# Reshaping an antibody against a pneumococcal DapH/DapD/GlmU-related protein

The surface covered by this antibody Fv was a patch of short strands and loops on a DapH/DapD/GlmU-related protein from Streptococcus pneumoniae. It mixed aromatic and aliphatic side chains with histidines and with glycine- and alanine-rich turns that left the backbone accessible.

Target sequence: MTIQHHVTLGIKNDDRIIIGENCFIGAYAFILGNVKIGANSKIGAGTIVLHDVPDGSTVVNPVELKALASEANVQ

Starting design: VH: QVQLVQSGAEVKKPGASVKVSCKVSGYSVNGFVFHWVRQAPGKGLEWMGGFRPRADKAIYAQKFQGRVTMTEDTSTDTAYMELSSLRSEDTAVYYCATLIGGDSETTGLDPWGQGTLVTVSS VL: QSVVTQPPSVSAAPGQKVTISCSGSSSNIGSYVVSWYQQLPGTAPKLLIYDNNKRPSGIPDRFSGSKSGTSATLGITGLQTGDEADYYCGTYDSSIDDDVFGGGTKLTVL

The predicted pose of the binder on its target:
């Protein structure tokens, strides 16, 4: 497991963040809440992770945060 | 197609402060990690700090610790850098830039703002 | 004095190849990826290479990057007069907890 510089793990109360084996977490990534990151996943630099990530995923979201925030507000 | 538009040139006296703005066009400011980089006339690039709005977390270069503040305003989708106790050697073009997205591992900056000239003279 | 160093200038003729070096240490280039920037006269820097060897969209493949040990190299083939610019490497340095740039290299196309 590799975690780059300035990664923030945002834990509130009894939140747990679980990071599977062989994951890579890019610099300035922000992981918030009760989140499991599946094994062999890559989180791109600057990515905000709010939900579980399946094994073997690549997660990036630099230019779609406005749209994601709108969808989250609906749900 | 992210575009960063910075505030206009400023002339300041020694001892004053300057606050440079960097507006993100068409996207929420919360989606980006902002870096501020300056360049004195005829000199190289100098990193000043990085700021992630949603985490409300700033990392300032050691050289600027205590003189620089980086903030945002989500209502206008604008990032700010304020430099206090200005000296003549602070005369420079100040750039904002964002951390490149996608599968990047670290520090690539894309895009950059157009730059803001700050001249400090008595 | 930056913790990573570049030659102050390089030159080559149109159509030729040039390389620009960036030398550091185990606390920066040896442990972290390198980016490269082009700054044309009077303009903001532009990202050419990130993560050692990746090109953002719109950067032609005649620009390349590599890293070995504590050194990184930007390669430019098929030089054009429009390539005259200053070139900077950038990386993270864990010993000072700063992002750092090299001092810059002026490329002249003769």
């Amino acid at each position: 497991m590799t975690i780059q510089h300035h990664v923030t793990l945002g834990i509130k109360n009894d939140d747990r963040i679980i990071i599977g084996e062989n994951c890579f977490i890019g610099a300035y990534a922000f992981i918030l809440g009760n989140v499991k990151i599946g094994a062999n996943s890559k989180i791109g630099a600057g990515t905000i992770v709010l939900h579980d990530v399946p094994d073997g995923s690549t997660v990036v979201n630099p230019v779609e945060l406005k749209a994601l925030a709108s969808e989250a507000n609906v749900q | 197609q992210v575009q960063l538009v910075q505030s206009g040139a400023e002339v300041k006296k020694p001892g004053a402060s300057v606050k440079v703005s960097c507006k993100v066009s068409g996207y929420s400011v919360n989606g980006f990690v902002f870096h501020w980089v300056r360049q004195a006339p005829g000199k190289g690039l100098e990193w000043m700090g990085g700021f992630r709005p949603r985490a409300d977390k700033a990392i300032y270069a050691q050289k600027f610790q205590g003189r620089v503040t980086m903030t945002e305003d989500t209502s206008t989708d604008t990032a700010y850098m304020e430099l206090s106790s200005l000296r003549s050697e602070d005369t420079a073009v100040y750039y904002c830039a964002t951390l490149i997205g996608g599968d990047s591992e670290t520090t690539g900056l894309d895009p950059w703002g157009q730059g803001t000239l700050v001249t400090v003279s008595s | 004095q930056s913790v990573v160093t570049q030659p102050p200038s390089v030159s080559a003729a149109p159509g030729q190849k040039v390389t620009i070096s960036c030398s550091g240490s185990s606390s920066n280039i040896g442990s972290y990826v390198v980016s490269w920037y082009q700054q044309l006269p009077g303009t903001a820097p532009k990202l050419l290479i990130y993560d050692n060897n990746k090109r953002p969209s719109g950067i032609p493949d005649r620009f390349s990057g590599s890293k070995s040990g504590t050194s990184a190299t930007l390669g430019i083939t098929g030089l054009q007069t429009g390539d005259e610019a200053d070139y900077y490497c950038g990386t993270y340095d864990s010993s000072i907890d700063d992002d750092v740039f090299g001092g810059g290299t002026k490329l002249t196309v003769l």

Numbering runs sequentially along each chain, without an antibody scheme. All structures and binding outcomes described here were computed, not measured.

## Step 1. Heavy-chain Ser28Tyr

Heavy-chain Ser28, in CDR-H1, only grazed target Lys66. With Ser28Tyr, the starting design remained the better predicted binder. The tyrosine could not be placed reliably, so there were no contacts to explain the loss.

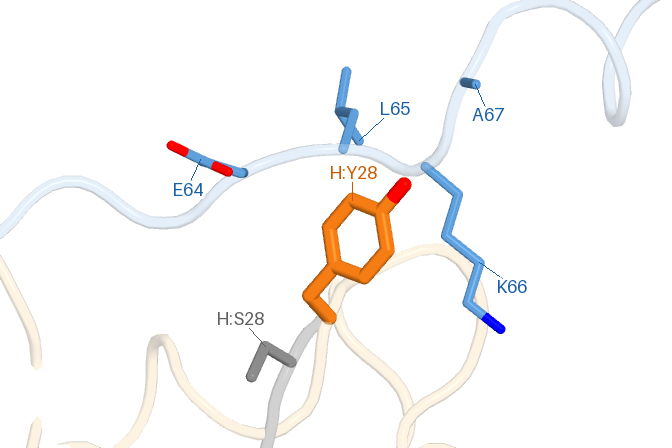
Heavy-chain Ser28Tyr near target Glu64 and Lys66, with the old side chain gray, the new one orange and target residues blue. Only one of the repeated predictions is pictured each time, with dashes for its possible hydrogen bonds; the text goes by what most predictions agree on, which may be fewer bonds.

## Step 2. Heavy-chain Ser28Arg/Val33Pro

Heavy-chain Ser28Arg/Val33Pro altered the same serine and a CDR-H1 valine that rested against target Tyr28. The modelled grip loosened, and no dependable structure emerged. Proline may have distorted the backbone beside that tyrosine, though the arginine could also have contributed.

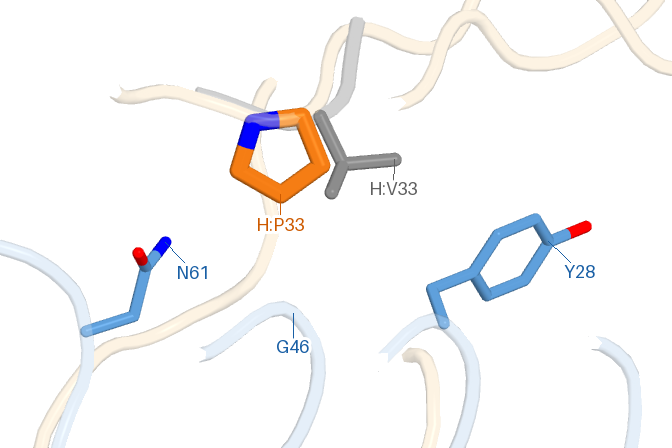
Heavy-chain Val33Pro with target Tyr28, Gly46 and Asn61.

## Step 3. Heavy-chain Arg52Lys

Heavy-chain Arg52, in CDR-H2, hydrogen-bonded to the backbone of target Gly46 and lay against Ile48. On introducing Arg52Lys, we saw about the same predicted binding, and the change was not kept.

The lysine bonded to target Thr8 and the backbone of His6 and Ala29, and packed against Tyr28 and Phe30. Heavy-chain Ile59 and Thr107 also reached target Tyr28, while heavy-chain Tyr27 lost target Val63. Apparently one set of contacts was traded for another of similar worth.

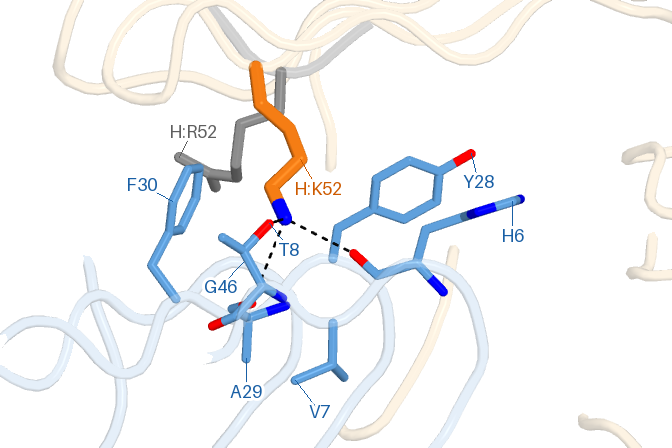
Heavy-chain Arg52Lys among target His6, Thr8, Tyr28, Ala29, Phe30 and Gly46.

## Step 4. Heavy-chain Gly50Glu/Asp103Gln

Heavy-chain Gly50Glu/Asp103Gln replaced a CDR-H2 glycine that brushed target Tyr28 and a CDR-H3 aspartate with a backbone hydrogen bond to target Lys42. The predicted outcome was a steep decline. The binding geometry was uncertain, but a carboxylate crowded beside the tyrosine could have been costly.

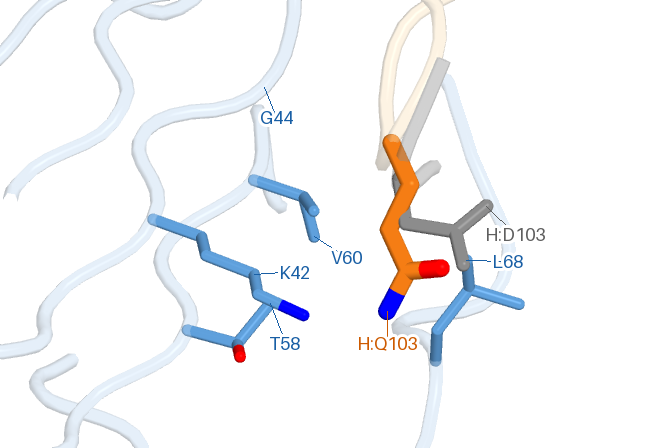
Heavy-chain Asp103Gln near target Lys42, Thr58 and Val60.

## Step 5. Heavy-chain Val33Asn/Glu105Tyr

Heavy-chain Val33 contacted target Tyr28, and Glu105 in CDR-H3 lay against target Phe24. Variant Val33Asn/Glu105Tyr showed a large loss in computed affinity and gave no trustworthy pose. Either a polar amide at a hydrophobic contact or a bulky ring in CDR-H3 might have been responsible.

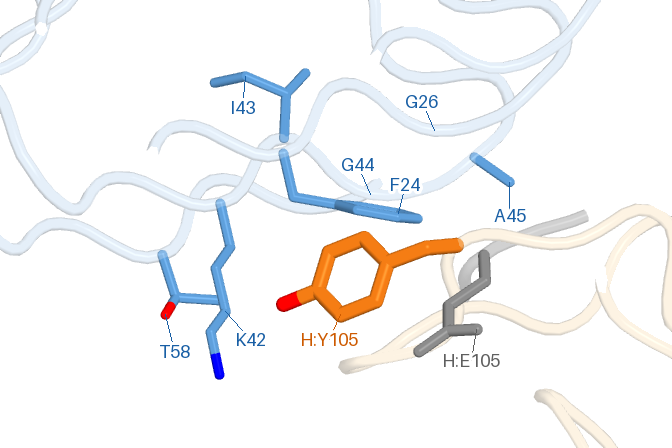
Heavy-chain Glu105Tyr beside target Phe24, Lys42 and Ala45.

## Step 6. Heavy-chain Ala55Leu/light-chain Tyr92Glu

Heavy-chain Ala55, in CDR-H2, touched target Phe30, while light-chain Tyr92, in CDR-L3, leaned on target His5. With Ala55Leu/Tyr92Glu, the antibody was expected to bind less avidly. Its placement was unclear; losing the ring against the histidine and crowding the phenylalanine were both plausible causes.

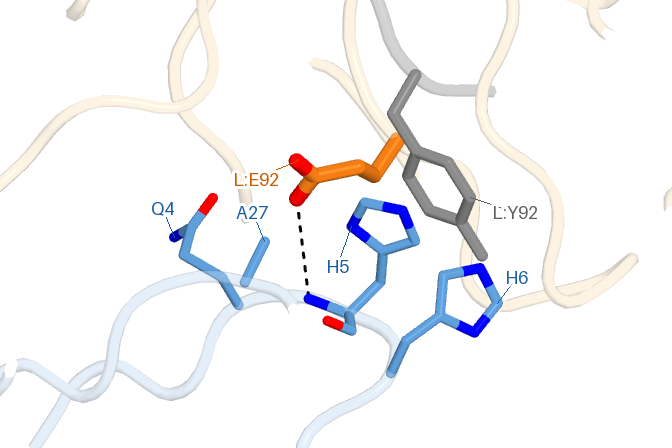
Light-chain Tyr92Glu near target Gln4, His5 and His6.

## Step 7. Heavy-chain Tyr27Gln/light-chain Asp97Gln

Heavy-chain Tyr27, in CDR-H1, packed against target Val63, and light-chain Asp97, in CDR-L3, hydrogen-bonded to target His6. After Tyr27Gln/Asp97Gln, the starting design was still predicted to bind better. Neither glutamine could be located with confidence, but the pair probably weakened one or both contacts.

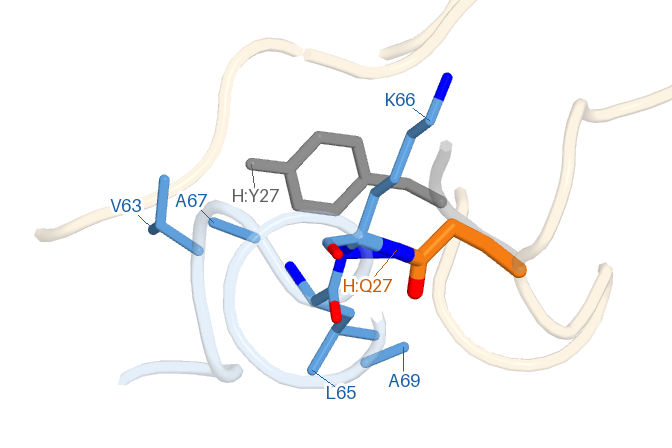
Heavy-chain Tyr27Gln with target Val63, Leu65 and Lys66.

## Step 8. Heavy-chain Thr106Trp

Heavy-chain Thr106Trp enlarged a CDR-H3 residue that skimmed target Gln4, Ala27 and Ala45. The predicted hold on the target weakened. No reliable pose resulted, though the indole may simply have needed more room than those loops offered.

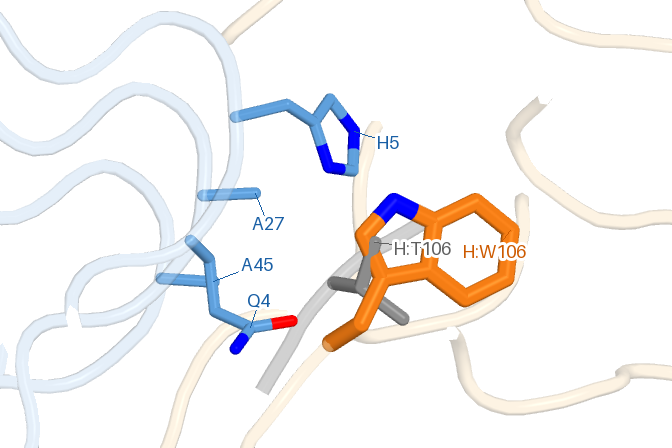
Heavy-chain Thr106Trp among target Gln4, His5, Ala27 and Ala45.

## Step 9. Heavy-chain Ile59Asn

Heavy-chain Ile59, in CDR-H2, sat against target His6. With Ile59Asn in place, we saw tighter predicted binding, and this became the best design so far.

The asparagine packed against the same histidine, so the contact alone did not explain the gain. A small amide may have suited the polar imidazole better than a branched hydrocarbon did.

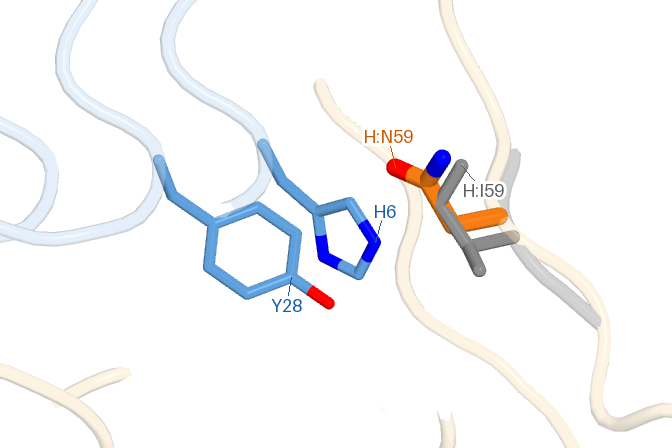
Heavy-chain Ile59Asn beside target His6 and Tyr28.

## Step 10. Heavy-chain Gly50Leu/Glu105Trp

Heavy-chain Gly50Leu/Glu105Trp again replaced the glycine bordering target Tyr28. The glutamate by now packed against target Phe24 and Lys42, formed a salt bridge with that lysine and shared a main-chain hydrogen bond with Ala27. The computed result was a sharp decline in binding. With no credible structure to inspect, I could only suspect excess bulk at either site, or the lost charge.

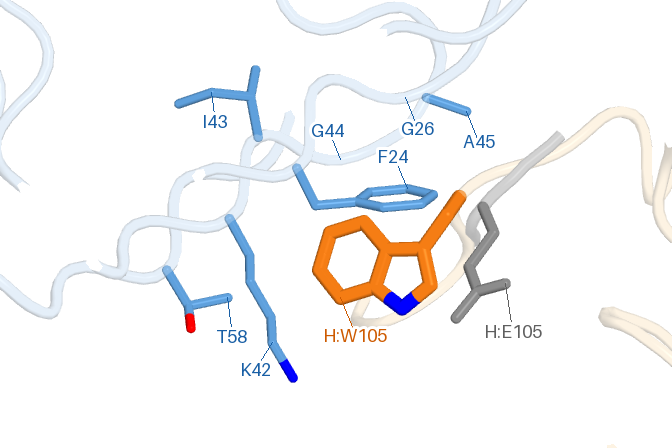
Heavy-chain Glu105Trp near target Phe24, Gly26 and Lys42.

## Step 11. Heavy-chain Gly31Tyr/Val33Trp

In CDR-H1, heavy-chain Gly31 lightly touched target Asn61, and Val33 still met target Tyr28. Variant Gly31Tyr/Val33Trp lost a great deal of predicted affinity, and its position was poorly defined. Every pair that replaced this valine had now fared worse, suggesting a close fit, although none isolated it.

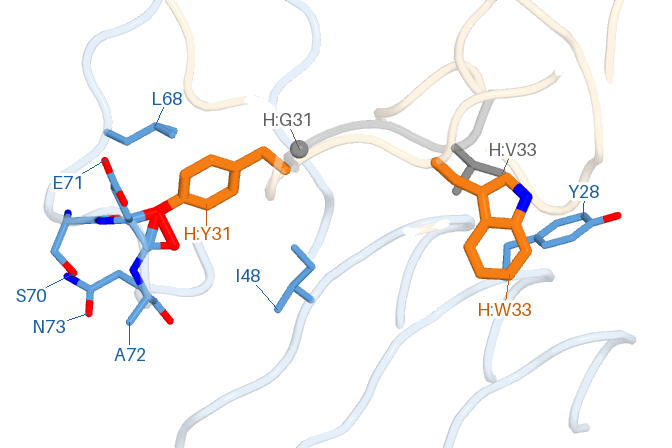
Heavy-chain Gly31Tyr/Val33Trp with target Tyr28, Ile48 and Leu68.

## Step 12. Heavy-chain Asn59Ile/Gly102Pro

Heavy-chain Asn59Ile/Gly102Pro reverted the residue against target His6 and replaced a CDR-H3 glycine that grazed target Val60 and Asn61. The antibody was expected to bind far less avidly than the best design so far. No firm pose emerged. The reversion presumably surrendered the earlier gain, and proline may also have strained the loop.

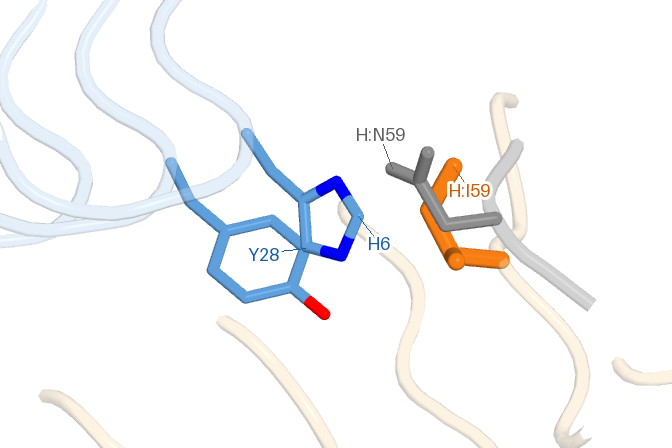
Heavy-chain Asn59Ile beside target His6 and Tyr28.

## Step 13. Heavy-chain Asn59Ile/light-chain Tyr92Leu

The same heavy-chain reversion at target His6 came with light-chain Tyr92Leu, which removed the ring lying against target His5. The best design so far remained the stronger predicted binder. The new contacts were unresolved, and because the reversion alone could have explained the loss, this said little about leucine.

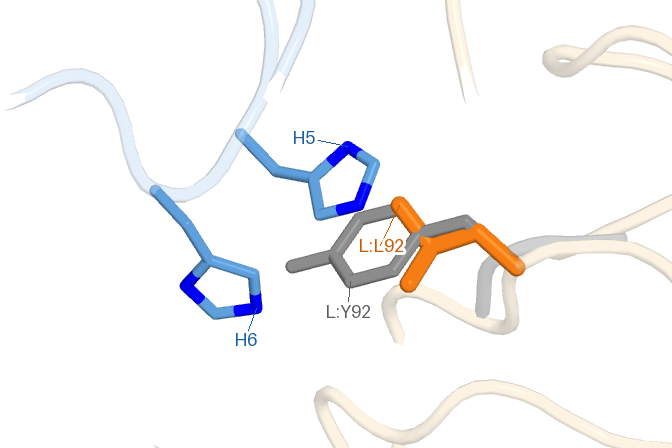
Light-chain Tyr92Leu with target His5 and His6.

## Step 14. Heavy-chain Leu99Val/Glu105Trp

Heavy-chain Leu99Val/Glu105Trp shortened a CDR-H3 leucine touching target Tyr28 and Ala45, and again replaced the glutamate engaging target Phe24, Ala27 and Lys42. The modelled grip loosened greatly, leaving no convincing pose. All the aromatic replacements of this glutamate had accompanied large losses, which suggested a poor site for a ring, though each had a partner change.

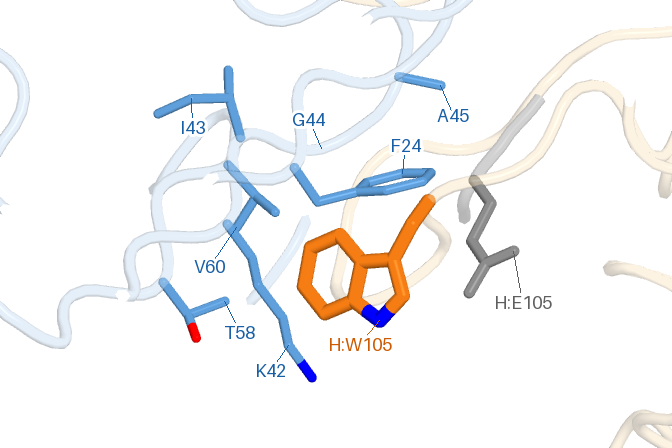
Heavy-chain Glu105Trp among target Phe24, Lys42, Thr58 and Val60.

## Step 15. Heavy-chain Ser104Gly/light-chain Asp99Glu

Heavy-chain Ser104, in CDR-H3, bonded backbone to backbone with target Ala45, while light-chain Asp99, in CDR-L3, scarcely reached target His5 and Tyr28. On introducing Ser104Gly/Asp99Glu, we saw tighter computed binding, and both changes were carried forward.

The glycine kept the backbone bond, and the glutamate hydrogen-bonded to target His5 and Tyr28 and packed against the latter. The antibody shifted: light-chain Asp97 gained packing against target His6, while heavy-chain Glu105 lost its salt bridge and heavy-chain Thr106 left target Gln4. The extra methylene plausibly brought the carboxylate within bonding range, but the glycine's flexibility may also have helped.

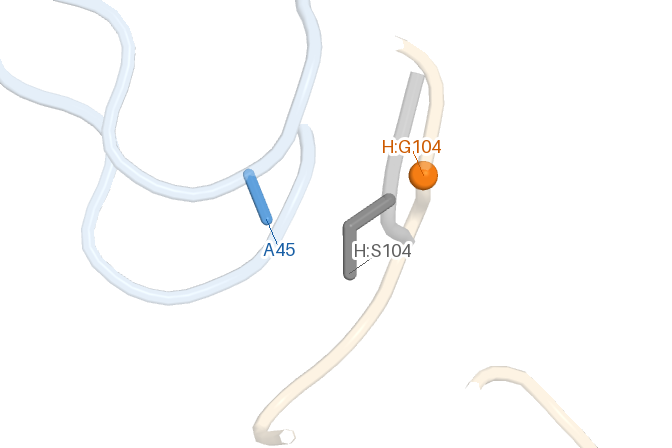
Heavy-chain Ser104Gly beside target Ala45.

## Step 16. Heavy-chain Ser28Pro

Heavy-chain Ser28Pro changed a serine now in glancing contact with target Glu64. The outcome was a decline in predicted binding, so serine stayed.

The proline made no lasting contact with the target, and light-chain Glu99 lost its packing against target Tyr28. Since tyrosine had also hurt here, the serine may have mattered more for the shape of CDR-H1 than for direct contact.

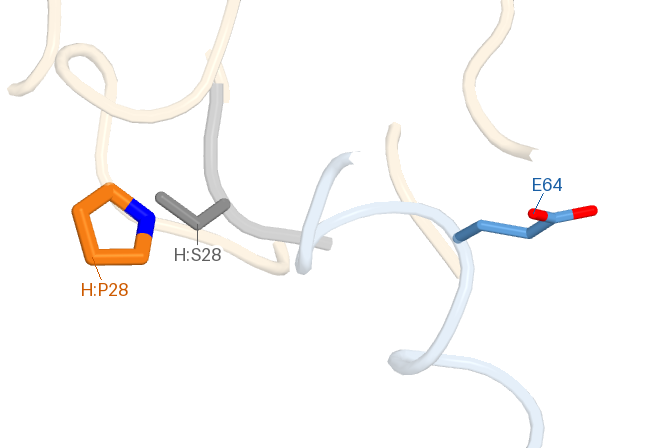
Heavy-chain Ser28Pro near target Glu64.

## Step 17. Heavy-chain Gly31Glu/Thr107Gly

Heavy-chain Gly31 brushed target Asn61, and Thr107 in CDR-H3 just reached target His5. Variant Gly31Glu/Thr107Gly gained predicted affinity and became the best design so far.

The glutamate made a backbone hydrogen bond to target Asn61 and packed against Val63, while the new glycine only skimmed target Ala45. Heavy-chain Glu105 formed its main-chain bond with target Ala27 again, and heavy-chain Thr106 settled against target His5 and Ala27. In exchange, packing was lost between heavy-chain Leu99 and target Ala45, and between light-chain Glu99 and target Tyr28. The gain could have come from the new CDR-H1 contacts, a more relaxed CDR-H3, or both.

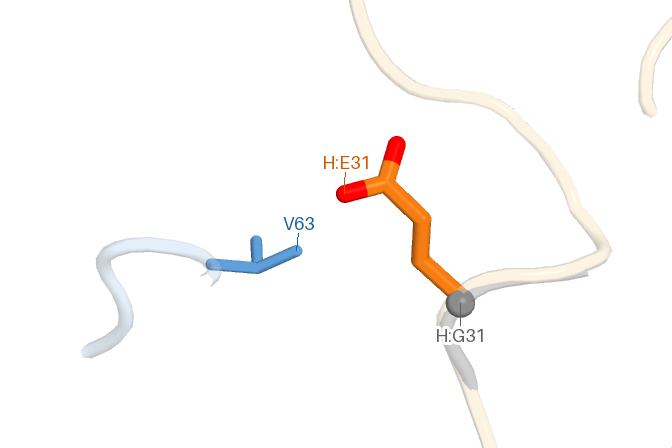
Heavy-chain Gly31Glu beside target Val63, with the old binder superimposed on the new pose.

## Step 18. Light-chain Tyr50Phe

Light-chain Tyr50, a framework residue, had no persistent contact with the target. With Tyr50Phe, the antibody was expected to bind much as before, and tyrosine was retained. Phenylalanine did not engage the target either, so the hydroxyl probably contributed little.

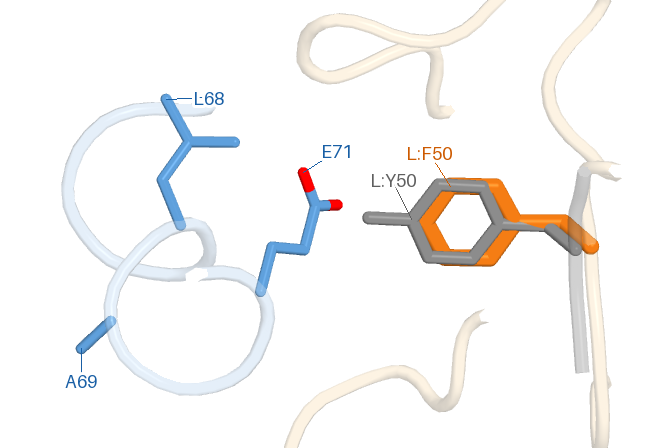
Light-chain Tyr50Phe with target Leu68, Ala69 and Glu71.

## What this target wants from a binder

The best design overall came from step 17 and was predicted to bind far better than the start, although its modelled interface was only moderately certain. It carried heavy-chain Gly31Glu/Ile59Asn/Ser104Gly/Thr107Gly and light-chain Asp99Glu.

Final design: VH: QVQLVQSGAEVKKPGASVKVSCKVSGYSVNEFVFHWVRQAPGKGLEWMGGFRPRADKANYAQKFQGRVTMTEDTSTDTAYMELSSLRSEDTAVYYCATLIGGDGETGGLDPWGQGTLVTVSS VL: QSVVTQPPSVSAAPGQKVTISCSGSSSNIGSYVVSWYQQLPGTAPKLLIYDNNKRPSGIPDRFSGSKSGTSATLGITGLQTGDEADYYCGTYDSSIDDEVFGGGTKLTVL

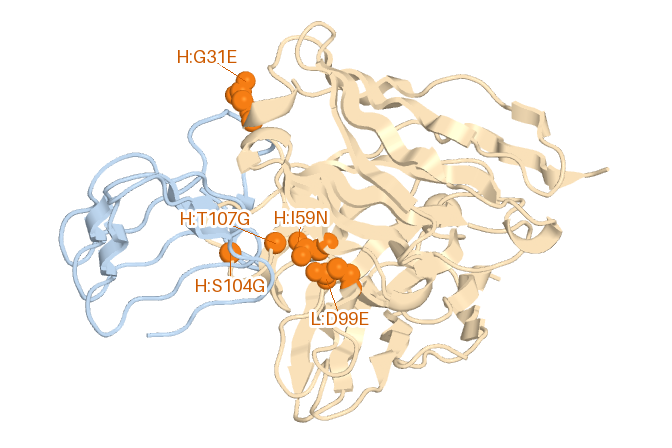
The whole final complex, with the target pale blue, the binder pale orange and side chains that differ from the start as orange spheres.

The predictions favored a close fit around target Tyr28, supplied by heavy-chain Val33, His35 and Leu99, with Gly50 left small. Heavy-chain Arg52, Arg54 and Ala55 covered the hydrophobic patch of target Phe30, Ile48 and Leu50. Position 52 appeared to suit a long, positively charged donor to the target backbone, and lysine served about as well as arginine.

At target His5 and His6, they favored polar partners with enough reach: heavy-chain Asn59 and light-chain Asp97 and Glu99, alongside the ring of light-chain Tyr92. In CDR-H3, heavy-chain residues 103 to 105 made backbone hydrogen bonds to target Lys42, Ala45 and Ala27, and the preferred loop had glycines at 104 and 107. Heavy-chain Tyr27, Glu31 and Phe32 gathered around target Val63. Of the retained changes, only Ile59Asn was tested alone.

The predictions argued against tyrosine or proline at heavy-chain 28 and tryptophan at heavy-chain 106. On the weaker evidence of paired changes, they also disfavored replacing heavy-chain Val33, enlarging heavy-chain Gly50 or putting an aromatic ring at heavy-chain 105. Overall, they favored well-placed polar groups and a close backbone approach over added aromatic bulk.